Redesigning a nanobody against a glutaredoxin domain-containing protein

The target was a glutaredoxin domain-containing protein from seed plants (Spermatophyta).

Target sequence: MGSMFSSPQFSKEQMEAALTKAKQIVSSNPVVVFSKTYCGYCTRVKKLLSQLGATFKVIELDRESDGDEVQAALLEWTKQRTVPNVFIGGEHVGGCDSVLEKHQQGKLLPMLKDAAAIPNNPAKV

Starting nanobody, numbered sequentially along the chain: QVQLQESGGGLVQAGGSLKLSCTASGLLSDINAVGWFRQIARKKREFVASIELKGGRTNYLDSVKGRFIISRDDAKNTLYLQMNSLKPEDTAVYYCAASELYGVVIGERDYDYWGQGTQVTVSS

The two are predicted to dock like this:
């Protein structure tokens, strides 16, 4: 009888831990960008969020010891392998194209405000 | 992992100036914004000023804008707050803070690391 494994890259325990970590980060922060330091699309998303005055958490997967596990967990969870992988208000938004589309439709700023990621006025906080 | 130490507080007459310093040590590579808060009596800590480490964008509390200047010296891992035209209502314990977050970081909960505070007292 052959192995029950389909040649997994990570153990079940590693995948469960990475998924738990990713979900905790997403639930604890109004905006999360899973990113890599050398990624141009990641830089583009970060610049847009900054220009809109948002506060956001960035996880640079290429700098995390478990970055590959987290990326594999994100793929399983969201069906998105790529970075940037963006969450707003705990909800998966997608990659750079998805974020830019929301912005073009005038939906991104309201989403950020609903998630409490944009202060109304820095002097009034 | 990150340690912050304020200095430069003290007693100063109204209208005077004071410069606060905050020296950072430890694992600083994940820090993306730094700032100052103050605590007046028994109130919540109040945002004073911040600077984003990428791009240098600053934010100020309205009541200090034009009087206080946040700056940094990256070679010394030191954050500064130049306080000019001081008023008695500026009397507070001043805290240096650092954040791993990007963007506009003006909320107390946005900051991950805090110093112990330095007292500033402005007399009339």

All structures and binding outcomes described here were predicted by computation, not measured.

1. When L101M was put into the starting binder, predicted affinity for the target fell. L101, in the binder's CDR3 loop, had rested against target T55 and K57, whereas the methionine candidate could not be placed reliably on the target. Both side chains are hydrophobic, so the compact, branched shape of leucine may have mattered. Leucine was retained.

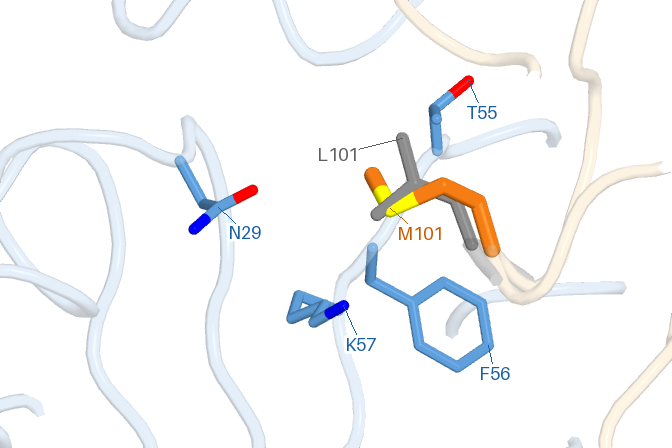
L101M beside target T55, F56 and K57, with the old side chain in gray, the new one in orange and target residues in blue. Here and below, any dashes link polar atoms that lie close in one sampled model; a bond that most other predictions lack is treated as absent in the text.

2. The V104H candidate was predicted to bind worse than the starting design. V104, also in CDR3, had lain against target G53 and P119 and formed backbone hydrogen bonds with target A54 and T55. Histidine left the binding arrangement uncertain. Its bulky, polar ring may have fitted poorly where the two chains ran so close together, and the change was dropped.

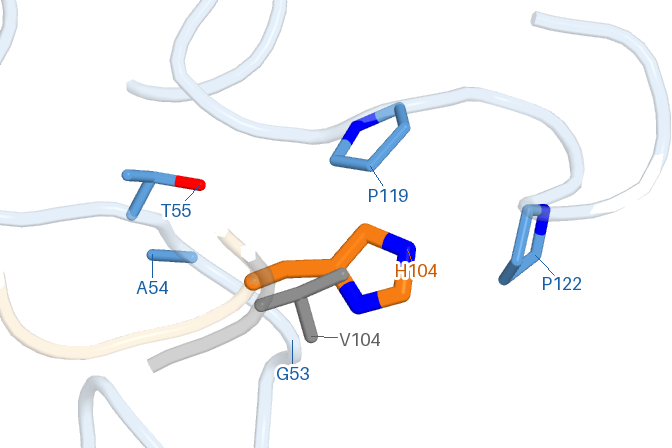
V104H, overlaid on the earlier design's pose, near target G53, A54, T55 and P119.

3. With Y102L present, the binder's modelled hold on the target loosened. In the starting design, Y102 of CDR3 had packed against target F56 and V58 while its backbone paired with that of F56. No dependable complex emerged with leucine. A smaller aliphatic group probably could not replace the broad face of the ring, and tyrosine stayed.

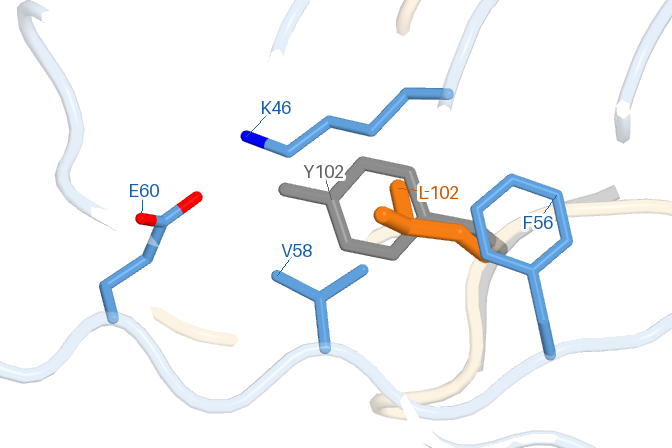
Y102L, overlaid on the earlier design's pose, near target K46, F56, V58 and E60.

4. The next candidate, Y102W, was expected to bind less well than the starting design. Tryptophan kept the position aromatic, yet gave no trustworthy model in which to look for the contacts with target F56 and V58. Aromatic character alone thus seemed insufficient, and the size or hydroxyl group of tyrosine may have been important. The starting design stood.

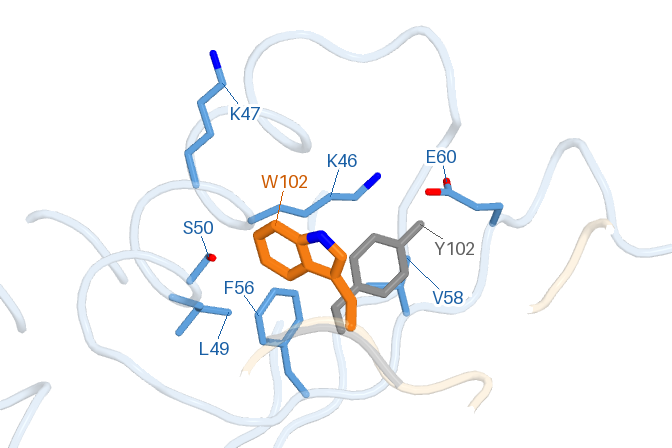
Y102W, overlaid on the earlier design's pose, near target K46, S50, F56 and V58.

5. With K54F, the binder ranked far above the starting design in predicted binding. K54, in the binder's CDR2, had made no lasting contact, but phenylalanine settled against T43, K46 and K47 on a target helix. Binder E52 also gained a hydrogen bond to target S50. The ring probably exploited the hydrocarbon stems of the target lysines, and removing a positive charge near them may have helped too. K54F was carried forward.

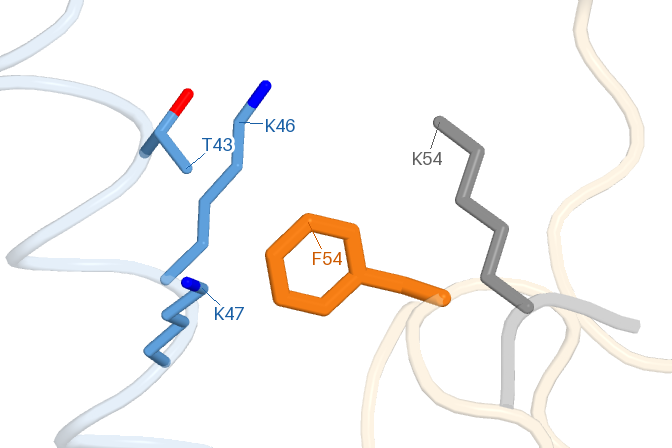
K54F beside target T43, K46 and K47.

6. When D110S was added to the K54F design, predicted affinity fell sharply. D110, in CDR3, had only grazed target T55, yet the serine candidate had no well-defined position on the target. So marginal a contact did not explain the loss, although an effect on the shape of the loop was possible. The change was discarded.

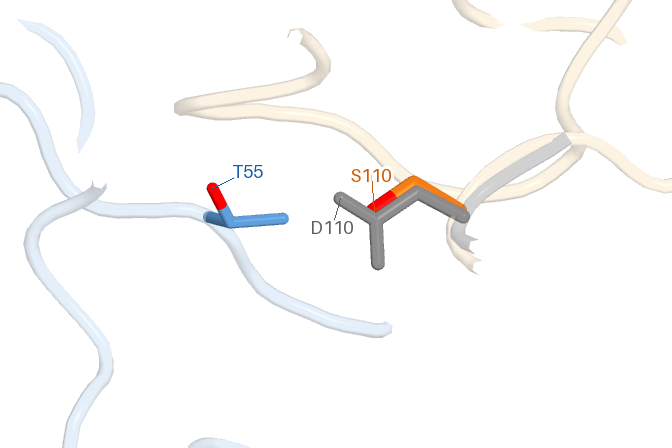
D110S, overlaid on the earlier design's pose, near target T55.

7. For the F54L candidate, computed binding was far worse than for the best design so far. Binder F54 had spanned target T43, K46 and K47, while leucine reached only K46. Since leucine is also uncharged and hydrophobic, the comparison suggested that the wide, flat ring supplied much of the benefit at this position. Phenylalanine was kept.

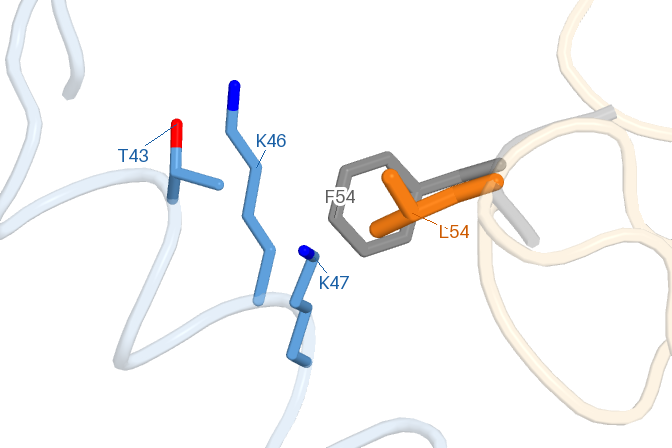
F54L beside target T43, K46 and K47.

8. Once V104P was present alongside K54F, the binder's predicted hold tightened. Proline preserved the packing against target G53 and P119 and the backbone hydrogen bond to T55 but, having no amide hydrogen, gave up the bond to target A54. Elsewhere, binder F54 exchanged target T43 for S50, and binder E52 lost its hydrogen bond to S50. Proline may have repaid these losses by stiffening CDR3 in a suitable shape. V104P was carried forward.

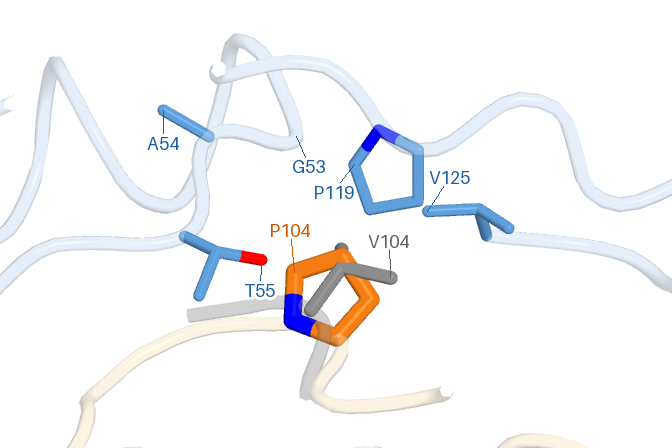
V104P beside target G53, A54, T55 and P119.

9. The E100D candidate was expected to bind about as well as the best design so far. E100, in CDR3, had formed a salt bridge with target K57. The shorter aspartate maintained that bridge and also packed against the lysine, whose flexible side chain could presumably meet either acid. With no clear gain, glutamate stayed.

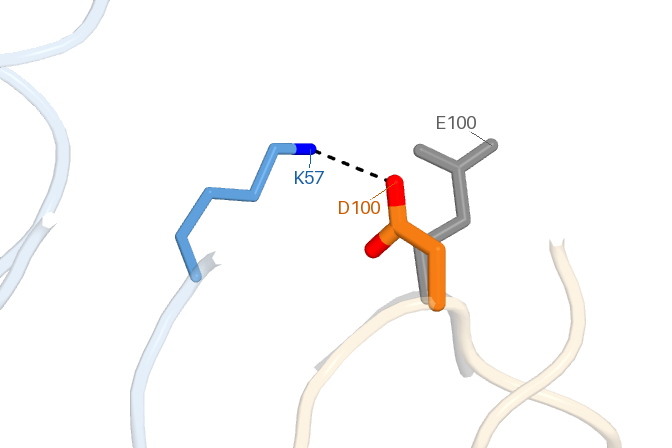
E100D beside target K57.

10. With S29I, the binder ranked alongside the best design so far in predicted binding. S29, in CDR1, had lacked a consistent partner, and isoleucine came to lie against target R63. An added contact was therefore no guarantee of improvement, perhaps because this one buried little hydrophobic surface. Serine was retained.

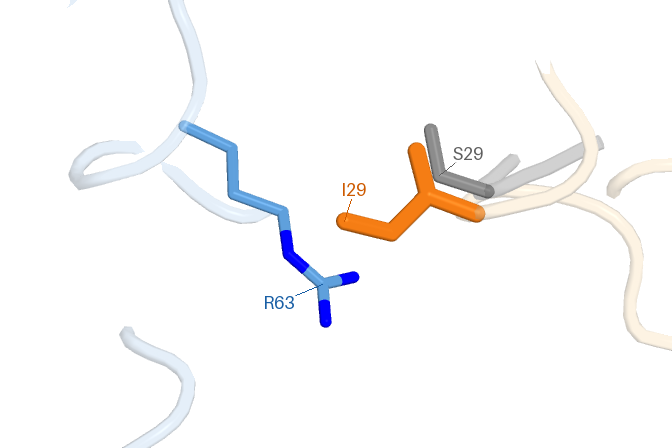
S29I beside target R63.

11. When R57L was put into the best design so far, predicted affinity dropped steeply. Binder R57, in CDR2, had donated a hydrogen bond to the backbone of target S50, and with leucine the complex could not be modelled with confidence. Leucine has neither the reach of arginine nor a side-chain donor, which plausibly accounted for the loss. Arginine stayed.

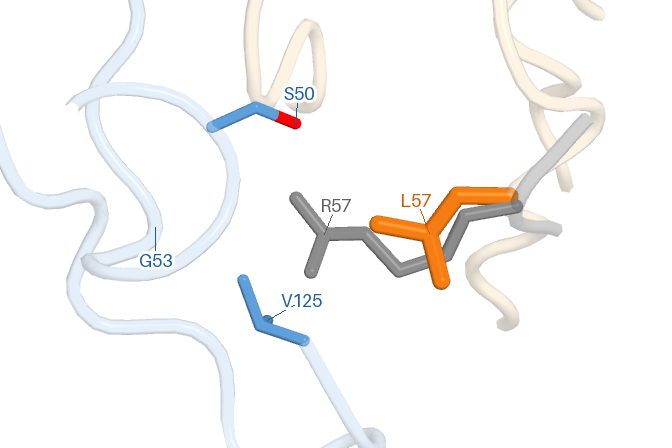
R57L, overlaid on the earlier design's pose, near target S50, G53 and V125.

12. For the Y102M candidate, modelled binding was far worse than for the best design so far. Like tyrosine, methionine touched target K46, F56 and V58 and kept the backbone pairing with F56. Binder F54, however, lost its contact with target K46. Tyrosine may therefore have both filled its own site and helped to organize the neighboring one, a role that leucine and tryptophan might also have filled poorly. Y102 was kept.

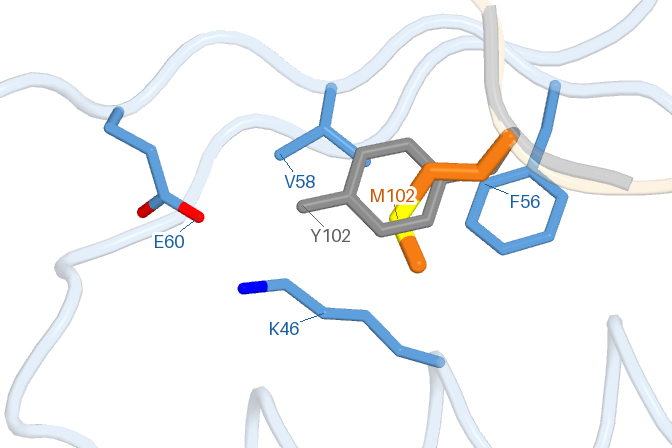
Y102M beside target K46, F56, V58 and E60.

13. With P104K present, the predicted hold was looser than that of the best design so far. Lysine kept the contacts with target G53, T55 and P119 and restored the backbone hydrogen bond to A54, while binder F54 lost its packing against target S50. Valine and lysine had both made the A54 bond and both ranked below proline, suggesting that backbone restraint was worth more here. Proline remained.

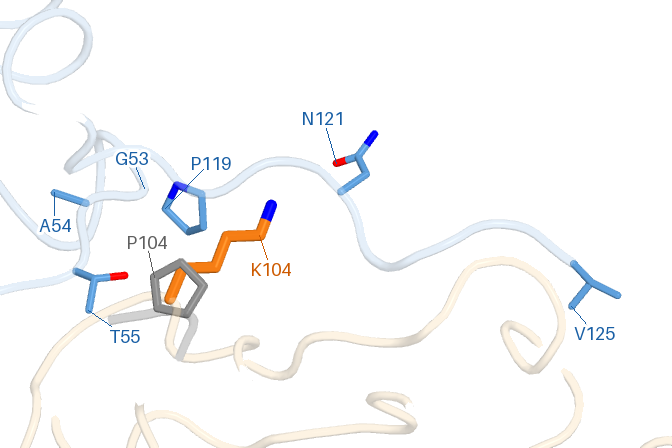
P104K beside target G53, A54, T55 and P119.

14. The N59E candidate was expected to bind less well than the best design so far. Neither asparagine nor glutamate at this CDR2 position made a persistent contact with the target, so the contacts offered no explanation. The change was not adopted.

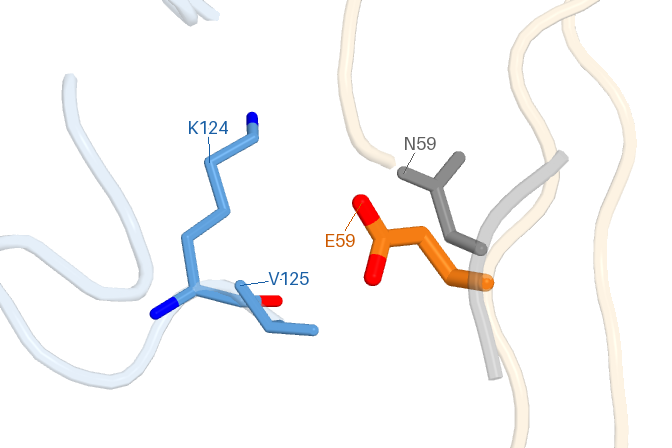
N59E near target K124 and V125.

15. With E52Y, the binder ranked far below the best design so far in predicted binding. E52, in CDR2, had by this stage only brushed target S50, and the tyrosine candidate found no convincing placement. The large ring may have crowded the nearby binder residues that faced the target helix, though the contacts did not establish this. Glutamate was retained.

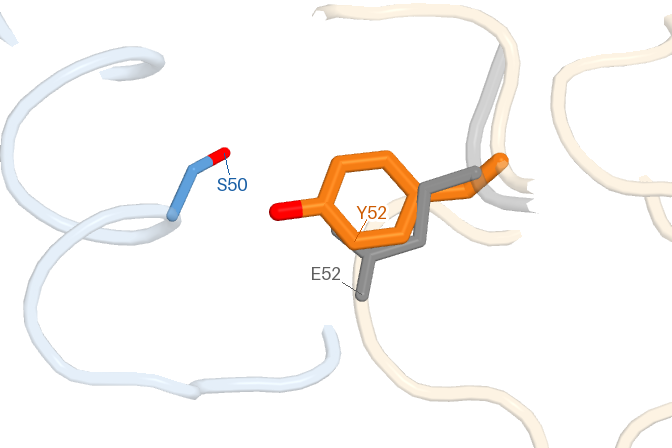
E52Y, overlaid on the earlier design's pose, near target S50.

16. When L101D was put into the best design so far, predicted affinity fell a long way. Leucine had packed against target T55 and K57. Aspartate still touched T55 but replaced the packing against K57 with a salt bridge. That lysine already had an acidic partner in binder E100, so another charge probably did not repay the lost hydrophobic contact. As with methionine, the result favored a branched, nonpolar side chain, and L101 stayed.

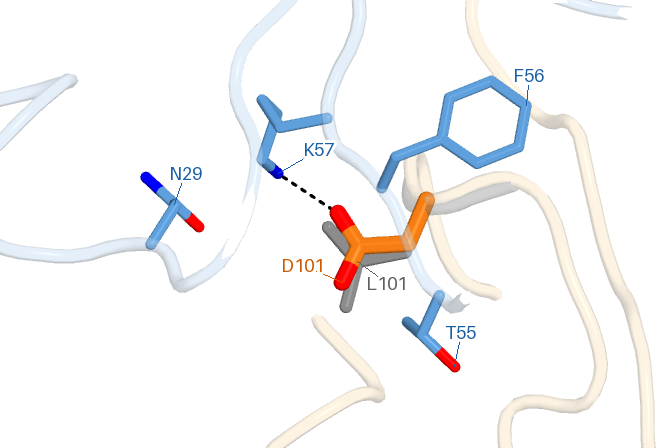
L101D beside target N29, T55, F56 and K57.

17. For the N59P candidate, computed binding was worse than for the best design so far. Proline made glancing contact with target A123 and V125, where asparagine had made nothing stable. Because glutamate had also fared worse, asparagine may have supported the binder's own structure, but the contacts left the cause open. N59 was kept.

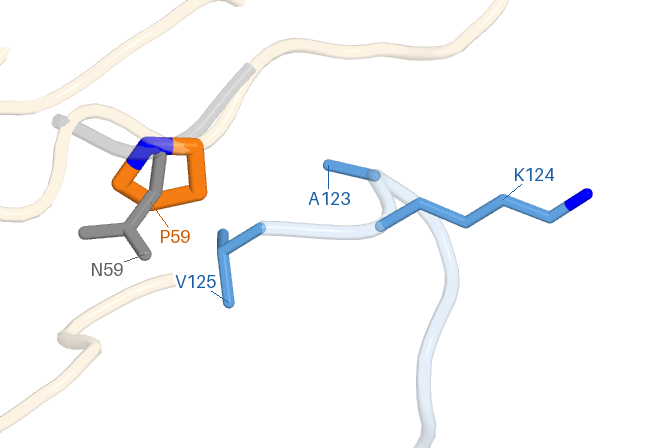
N59P near target A123, K124 and V125.

18. Once D110Q was present, the predicted hold tightened relative to the best design so far. Aspartate had made no regular target contact in that design. Glutamine lightly touched target T55, and binder I106 gained packing against target V125, suggesting a subtle adjustment of CDR3. Serine had also removed the charge, in an earlier design, and had fared far worse, so the length or amide group of glutamine probably mattered. D110Q was carried forward.

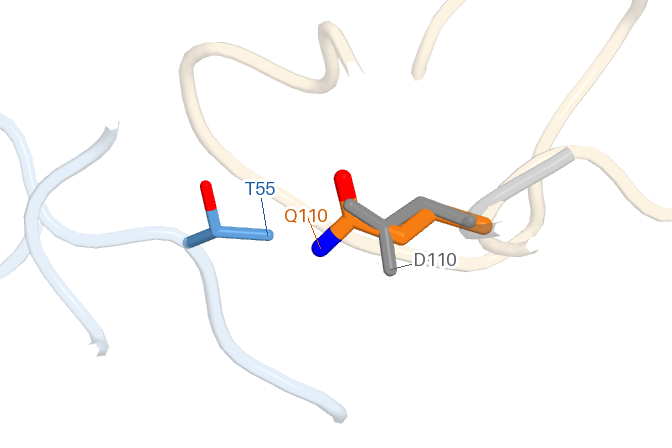
D110Q near target T55.

The best design overall combined K54F, V104P and D110Q. It ranked far above the starting nanobody in predicted binding, and its interface was modelled with confidence.

Final sequence: QVQLQESGGGLVQAGGSLKLSCTASGLLSDINAVGWFRQIARKKREFVASIELFGGRTNYLDSVKGRFIISRDDAKNTLYLQMNSLKPEDTAVYYCAASELYGPVIGERQYDYWGQGTQVTVSS

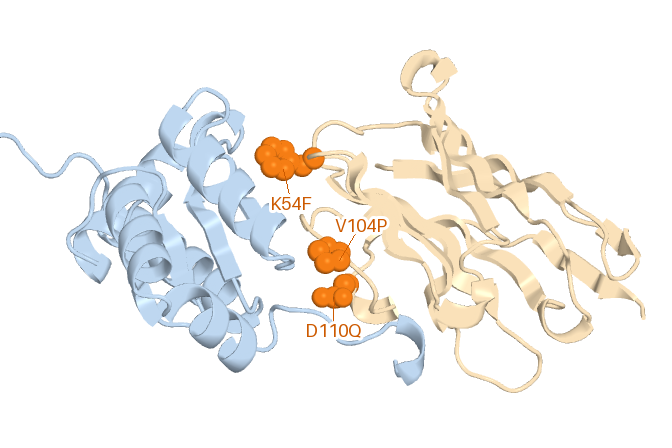
The whole final complex, with the target in pale blue, the binder in pale orange and the side chains that differ from the start as orange spheres.

The predictions favored a binder whose CDR3 lay along the target from G53 to V58. They called for an acid of either length at binder position 100 to meet target K57, and leucine at 101 against target T55 and K57. Tyrosine was preferred at 102, where it packed against target K46, F56 and V58 and paired with the F56 backbone. Proline did best at 104, against target G53 and P119, while binder I106 covered target P122 and V125. Glutamine was favored at 110 despite little direct contact.

In CDR2, the predictions favored phenylalanine at 54, lying across target K46, K47 and S50, and arginine at 57, reaching the backbone of target S50. In the final model, CDR1 also engaged target R63 through a backbone hydrogen bond from binder S29 and a salt bridge from binder D30, although the value of these contacts was not isolated.

The changes to avoid, by these predictions, were trading the rings at binder positions 54 and 102 for aliphatic side chains, enlarging 102 to tryptophan, placing methionine or aspartate at 101, and putting histidine or lysine at 104 or leucine at 57. Positions that scarcely met the target were not free to vary either, since tyrosine at 52, glutamate or proline at 59 and serine at 110 all weakened predicted binding.